The target is the bacterial DNA mismatch repair protein MutS.

Target sequence: MNDRDFEPANPPEEEESLSEPIELPLEDVLDLHAFSPKEVRDLVEDYLQQAYEAGFTQVRIIHGKGKGVQRAMVHAVLAKSPYVRAVETAPVDWGGWGATVVYLKGRGEEK

Starting minibinder sequence: SVAHLIFYIRIVVKRVSDDEAEIVAYLETPRGSRELLRERVRVSDLADALRRVVEDLRRKGLFAIAILIPESLFGEEIERAIEEIRAR

Folding the sequences together gives this model.
């Protein structure tokens, strides 16, 4: 019975004991095409913090080419992020203008 | 734990019958939970199904994943699948 941290699914409440959650680590890629624009700012900021805490030095954000709305939102978040050292357009093989490579600060050097 | 994250994937396995299980993956967000997939499999295929489901979700570039498995299904086959998944 967790409080309102987005309650667990209905089925497992009482009859079957669940194991301790098995946690798998974050990936170094975030693909935004499946998310609504309303989610993008919070999603990117949360991902950057998680990637930084996990010790990644480089991640890739896939936002698509489209009309550039997601790209602009992503770049706005990246410009203000305390975790970001540098940003560049991905190589063609990695998505080109539809993706952004983000170089993260090392832990202890943020700001 | 992963449950403190704003966005993460929660995979819940439940036993449907003596020889069937169901895998459901949710994307957990501040606005709520959204079902990503639901798949019924035989218990004997559960380990392989978990490998495939996790691989598919990883290809989408999704977040950290928490997997919840009933103790009645948890065993050496499942442990090995998790070890292999983590090794990637």

All structures here were computed, and every shift in binding reflects how a predictive model rated the interface, not a measurement.

The first mutant changed I to L at position 78, in the binder's second helix, and computed binding stayed about level. Neither side chain kept steady contact with the target. A hydrogen bond appeared elsewhere, from binder R34 to the backbone of target A34, without evident benefit. The starting design remained the baseline.

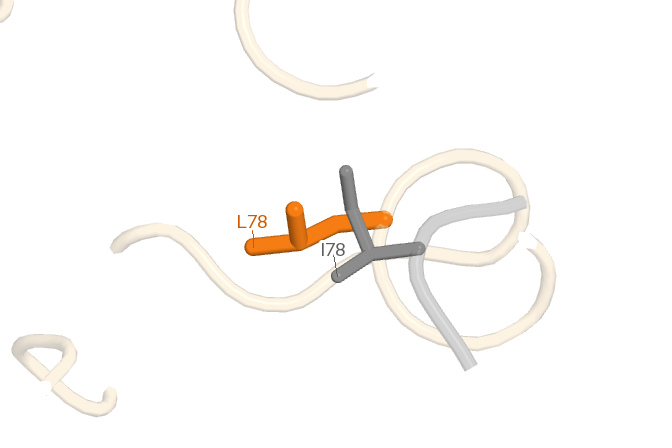
I to L at position 78, with the old side chain gray and the new one orange; target residues, otherwise blue, are too distant to be drawn. Each close-up shows one of several predicted models, with close polar atoms joined by dashes; some don't hold up in repeat predictions, and the text doesn't count them.

Two loop changes came together, L to P at position 62 and F to W at position 63, and were predicted to strengthen binding. Binder L62 had only grazed target E27, whereas proline formed a backbone hydrogen bond with it and packed against target E27, L30 and Y47. At position 63, phenylalanine had touched target L30, F35 and L43, while tryptophan lay against L43 and Y47. Binder A64 also gained target P25, and binder L27 lost target F35. The new rings probably suited this largely hydrophobic patch, though neither could be credited alone. Both entered the baseline.

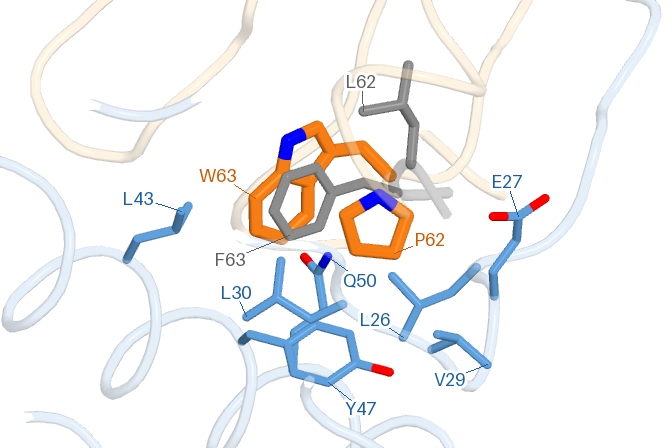
L to P at position 62 and F to W at position 63, with target E27, L30, L43 and Y47.

Changing L to I at loop position 5 decreased predicted affinity. Leucine had rested against target Q50, but isoleucine scarcely reached it, and binder A64 lost its contact with target P25. Branching closer to the backbone may have fitted this spot less well, and leucine stayed.

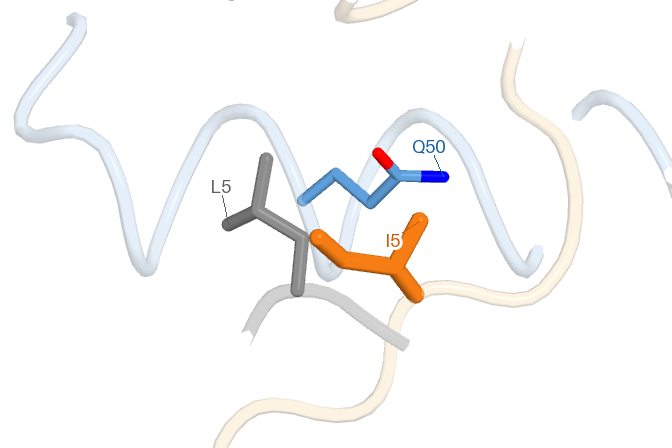
L to I at position 5, beside target Q50.

I to F at position 67, in the binder's fourth strand, was predicted to destabilize the complex severely. Isoleucine had paired with target I22 through a backbone hydrogen bond. The mutant could not be placed reliably on the target, so its contacts were unknown. One possibility was that the bulky ring obstructed the close approach that backbone pairing requires. The change was dropped.

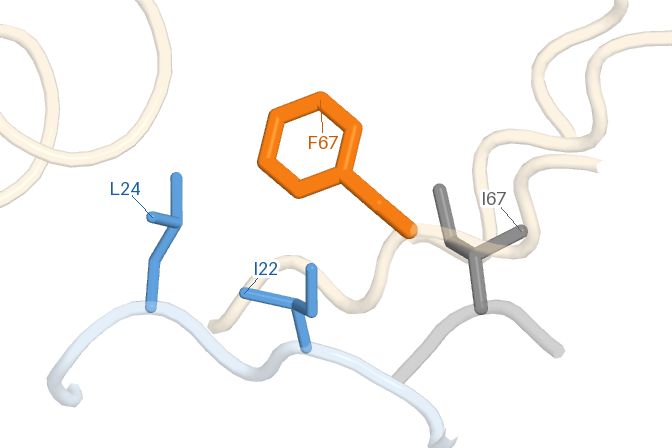
I to F at position 67, with target I22 and L24.

With F to R at loop position 7, computed binding went up. Phenylalanine had packed against target Q50 and hydrogen-bonded to it through the binder backbone. Arginine kept that bond, lay against target L43 and formed a salt bridge with target D46. Its long carbon chain and positive tip plausibly matched a helix face where hydrophobic and acidic residues sat side by side. R7 joined the baseline.

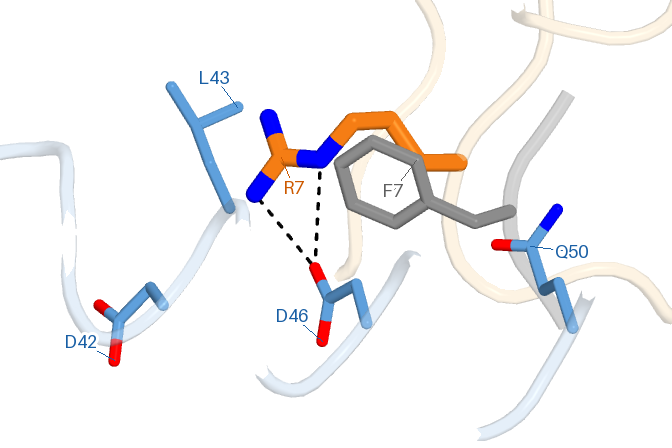
F to R at position 7, with target D42, L43, D46 and Q50.

The next mutant combined P to T at position 62 with R to I at position 86, in the second helix, and was predicted to weaken binding. Threonine touched target E27 and V29 and hydrogen-bonded to the V29 backbone, but gave up proline's backbone bond to E27 and its packing against L30 and Y47. Binder I86 settled on target I22, where arginine had only brushed I22, E23 and L24. The lost proline contacts were a plausible cause, but the two effects could not be separated. Neither change was kept.

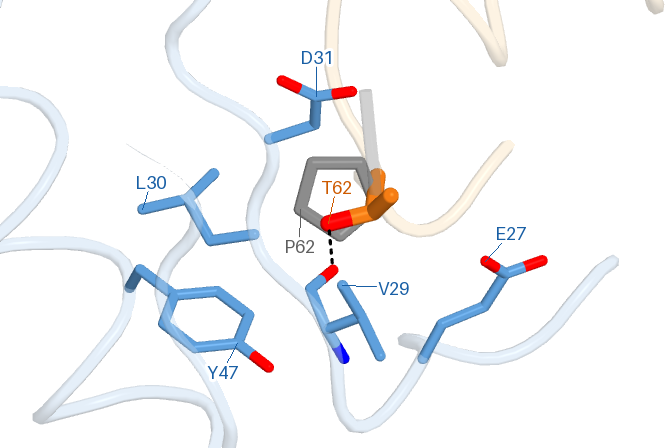
P to T at position 62, with target E27, V29, L30 and Y47.

G to R at position 61 and F to Y at position 74, both in loops, together lowered predicted affinity. Glycine's faint contact with target E27 disappeared with arginine, and tyrosine only skimmed target S19 and I22, where phenylalanine had packed. Binder W63 gained target Q50, but binder I6, R7 and R31 lost contacts with target D46, L43 and D42, respectively. Either change could have caused these scattered losses, and the baseline stood.

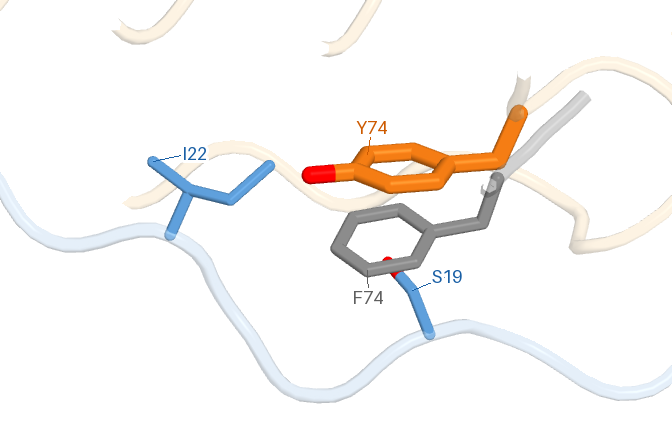
F to Y at position 74, with target S19 and I22.

E to N at loop position 71 left computed binding essentially unchanged. Glutamate had paired with the backbone of target S17 and lain along S17, L18 and S19. Asparagine kept the pairing and most of the packing, and added hydrogen bonds to target S17 and the backbones of L18 and S19. Such bonds may merely have replaced ones to water. The change was not adopted.

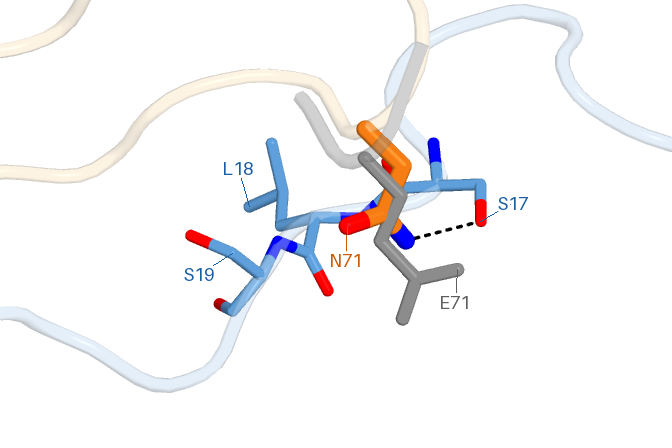
E to N at position 71, with target S17, L18 and S19.

A charge reversal, R to E at loop position 31, made little difference to predicted affinity. Arginine's salt bridge to target D42 vanished, and glutamate found no steady partner. Binder R34 also lost a salt bridge to target E39, while binder I6 and P62 lost packing against target D46 and E27, respectively. These contacts appeared dispensable in this baseline, which nonetheless retained R31.

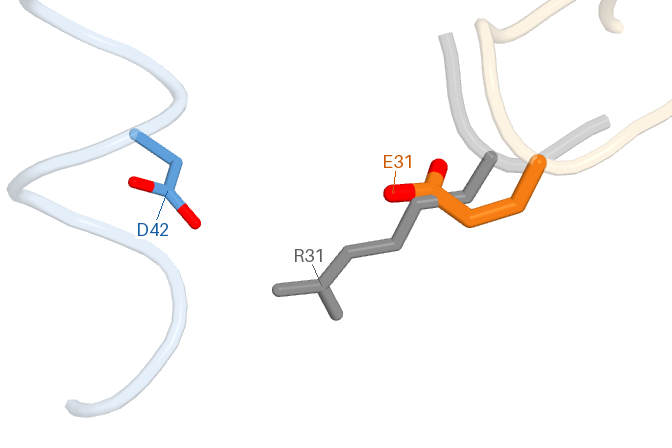
R to E at position 31, with target D42.

When E was changed to V at position 71, the complex was predicted to be about as stable as before. Valine preserved the backbone bond to target S17 and the packing against S17 and L18, losing only S19. Glutamate, asparagine and valine had all fared alike, suggesting that the backbone mattered more here than the side chain. E71 stayed.

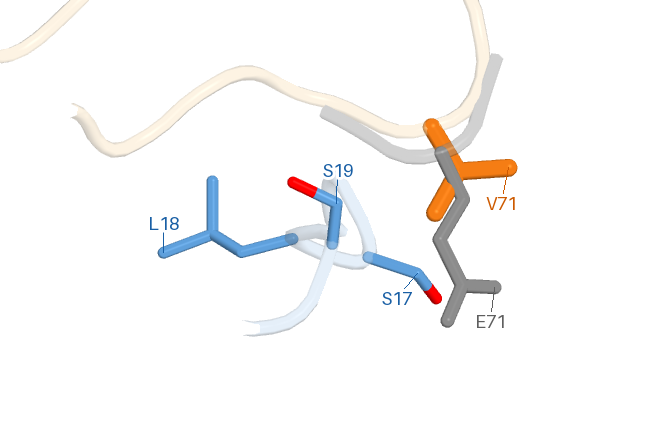
E to V at position 71, alongside target S17, L18 and S19.

R to Y at position 7 was predicted to weaken binding. Tyrosine packed against target L43 and D46 but lacked arginine's salt bridge to D46 and backbone bond to Q50. Elsewhere, binder I6 lost target Q49 and binder R31 lost its bridge to target D42, although binder R58 gained packing against target E27. Both aromatic residues tried here had trailed arginine, which pointed to the value of a positive charge near target D46. R7 was retained.

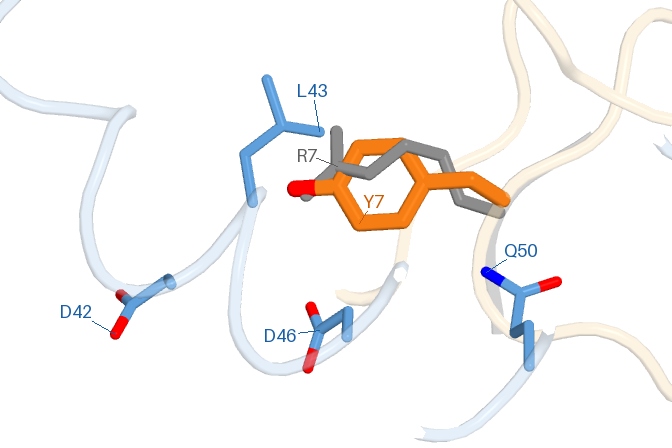
R to Y at position 7, with target D42, L43, D46 and Q50.

After a change of A to P at position 64, in the loop leading into the fourth strand, predicted affinity increased greatly. Alanine had touched target P25, whereas proline sat against target L26. Binder R31 gained a salt bridge to target D46, while binder V2 let go of target E23 and binder I6 lost target D46. This exchange of contacts did not obviously explain so large a gain. Proline's restricted backbone may have held the loop in a shape that suited the target. The mutant became the baseline.

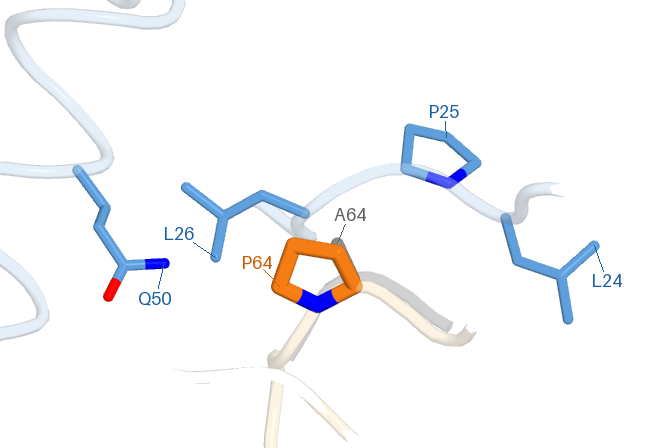
A to P at position 64, with target L24, P25, L26 and Q50.

Pairing I to P at loop position 6 with A to S at position 49, in the first helix, sent computed binding down. Proline packed against target Q50 as isoleucine had, and binder position 49 had no steady target contact in either form. Binder V2 regained packing against target E23, but binder R31 lost its bridge to target D46. Proline might have strained the loop, or serine might have made the helix less stable. Both changes were discarded.

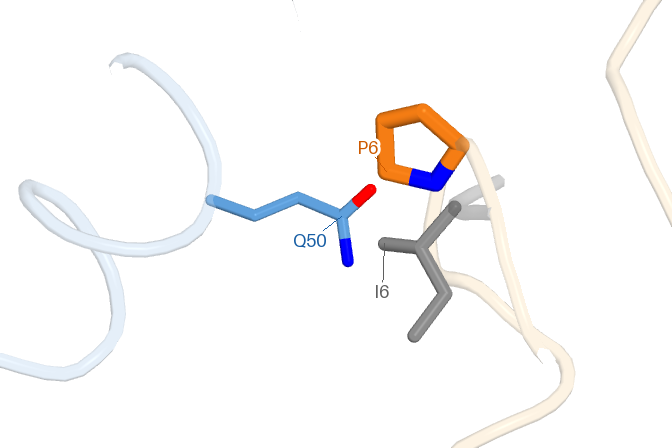
I to P at position 6, beside target Q50.

R to M at position 86 was predicted to destabilize the complex. Methionine packed against target I22 and L24, which arginine had touched only lightly, while binder F74 lost its contact with target I22. The contacts gave no clear reason for the decline, but added hydrophobic packing here had not helped. Arginine remained.

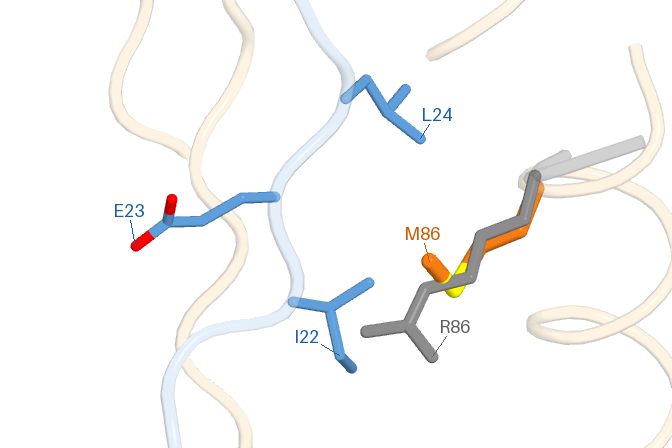
R to M at position 86, with target I22, E23 and L24.

With F to H at position 74, predicted affinity held roughly steady. Histidine kept phenylalanine's packing against target S19 and added a hydrogen bond to it, but no longer reached target I22. Either the new bond offset that loss or the I22 contact had counted for little. The baseline kept F74.

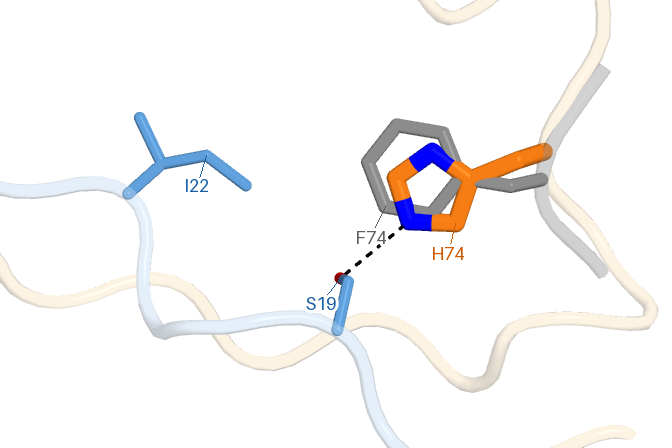
F to H at position 74, with target S19 and I22.

P to H at position 62 drove computed binding sharply down. Histidine preserved the backbone bond to target E27, added another hydrogen bond to it and packed against E27 and V29, but abandoned target L30 and Y47. Farther away, binder E71 lost target S19 and binder S72 lost its hydrogen bond to target E16. New contacts from binder I6 and R31 to the target helix did not compensate. Like leucine and threonine, histidine missed target L30 and Y47, suggesting that proline's fit there, or its rigidity, mattered more than extra polar bonds. Proline stayed.

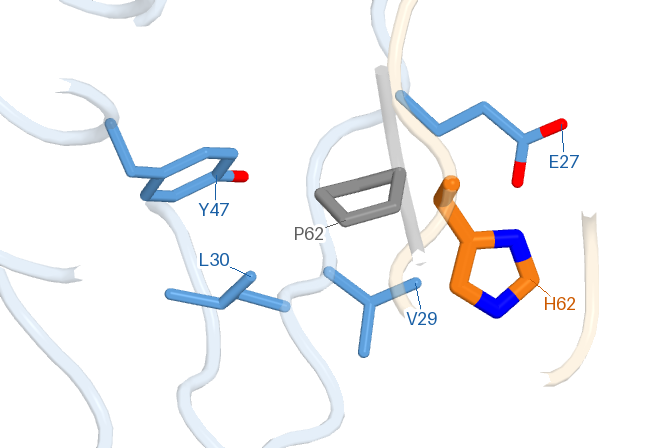
P to H at position 62, with target E27, V29, L30 and Y47.

P to L at position 62 and W to F at position 63 restored the starting residues there and were predicted to weaken binding greatly. In the baseline, this pair had covered target E27, L30, L43 and Y47. The mutant yielded no trustworthy bound arrangement, so new contacts could not be assigned. Binder R7 and P64 were apparently insufficient without the pair, and the reversal was rejected.

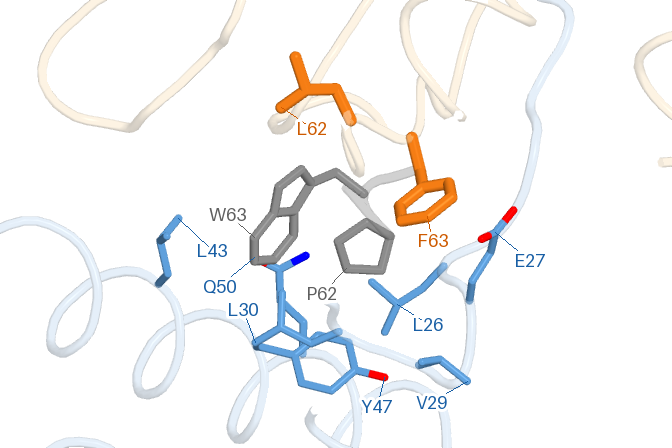
P to L at position 62 and W to F at position 63, overlaid on the baseline's pose, with target E27, L30, L43 and Y47.

The best design overall carried F to R at position 7, L to P at position 62, F to W at position 63 and A to P at position 64. Its predicted binding was far stronger than the starting design's, and its interface was modelled with confidence.

Final sequence: SVAHLIRYIRIVVKRVSDDEAEIVAYLETPRGSRELLRERVRVSDLADALRRVVEDLRRKGPWPIAILIPESLFGEEIERAIEEIRAR

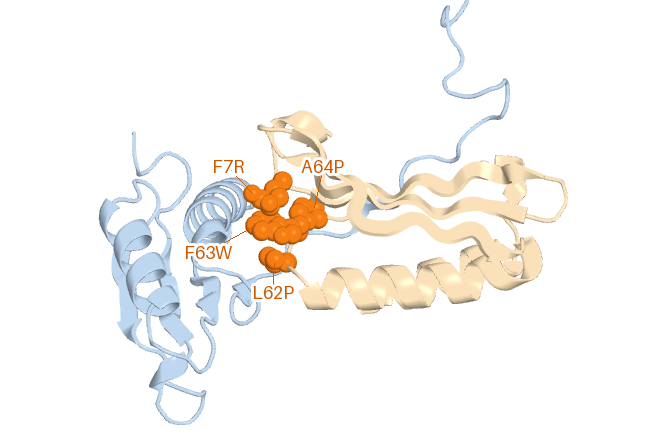
The whole final complex, with the target pale blue, the binder pale orange and the side chains that differ from the start as orange spheres.

Above all, the predictions favored a stiff, nonpolar binder loop at positions 62 to 64: proline against target E27, L30 and Y47, tryptophan against target L43 and Y47, and another proline against target L26. The tryptophan's own share was never isolated. They also favored a long, positive side chain at binder position 7, able to reach both target L43 and D46.

The modelled interface further rested on backbone pairing of binder I65, I67, I69 and E71 with target L24, I22, S19 and S17, respectively, supported by hydrophobic packing from binder I82 and I85. Binder position 71 accepted varied side chains, position 74 tolerated histidine and position 78 tolerated leucine. Position 31 withstood a charge reversal, though only tested before P64 was introduced.

The predictions argued against replacing the binder's P62, putting phenylalanine at position 67, or using an aromatic residue at position 7, and also against isoleucine at position 5 and methionine at position 86. Extra hydrogen bonds or hydrophobic contacts alone were an unreliable guide to higher predicted affinity.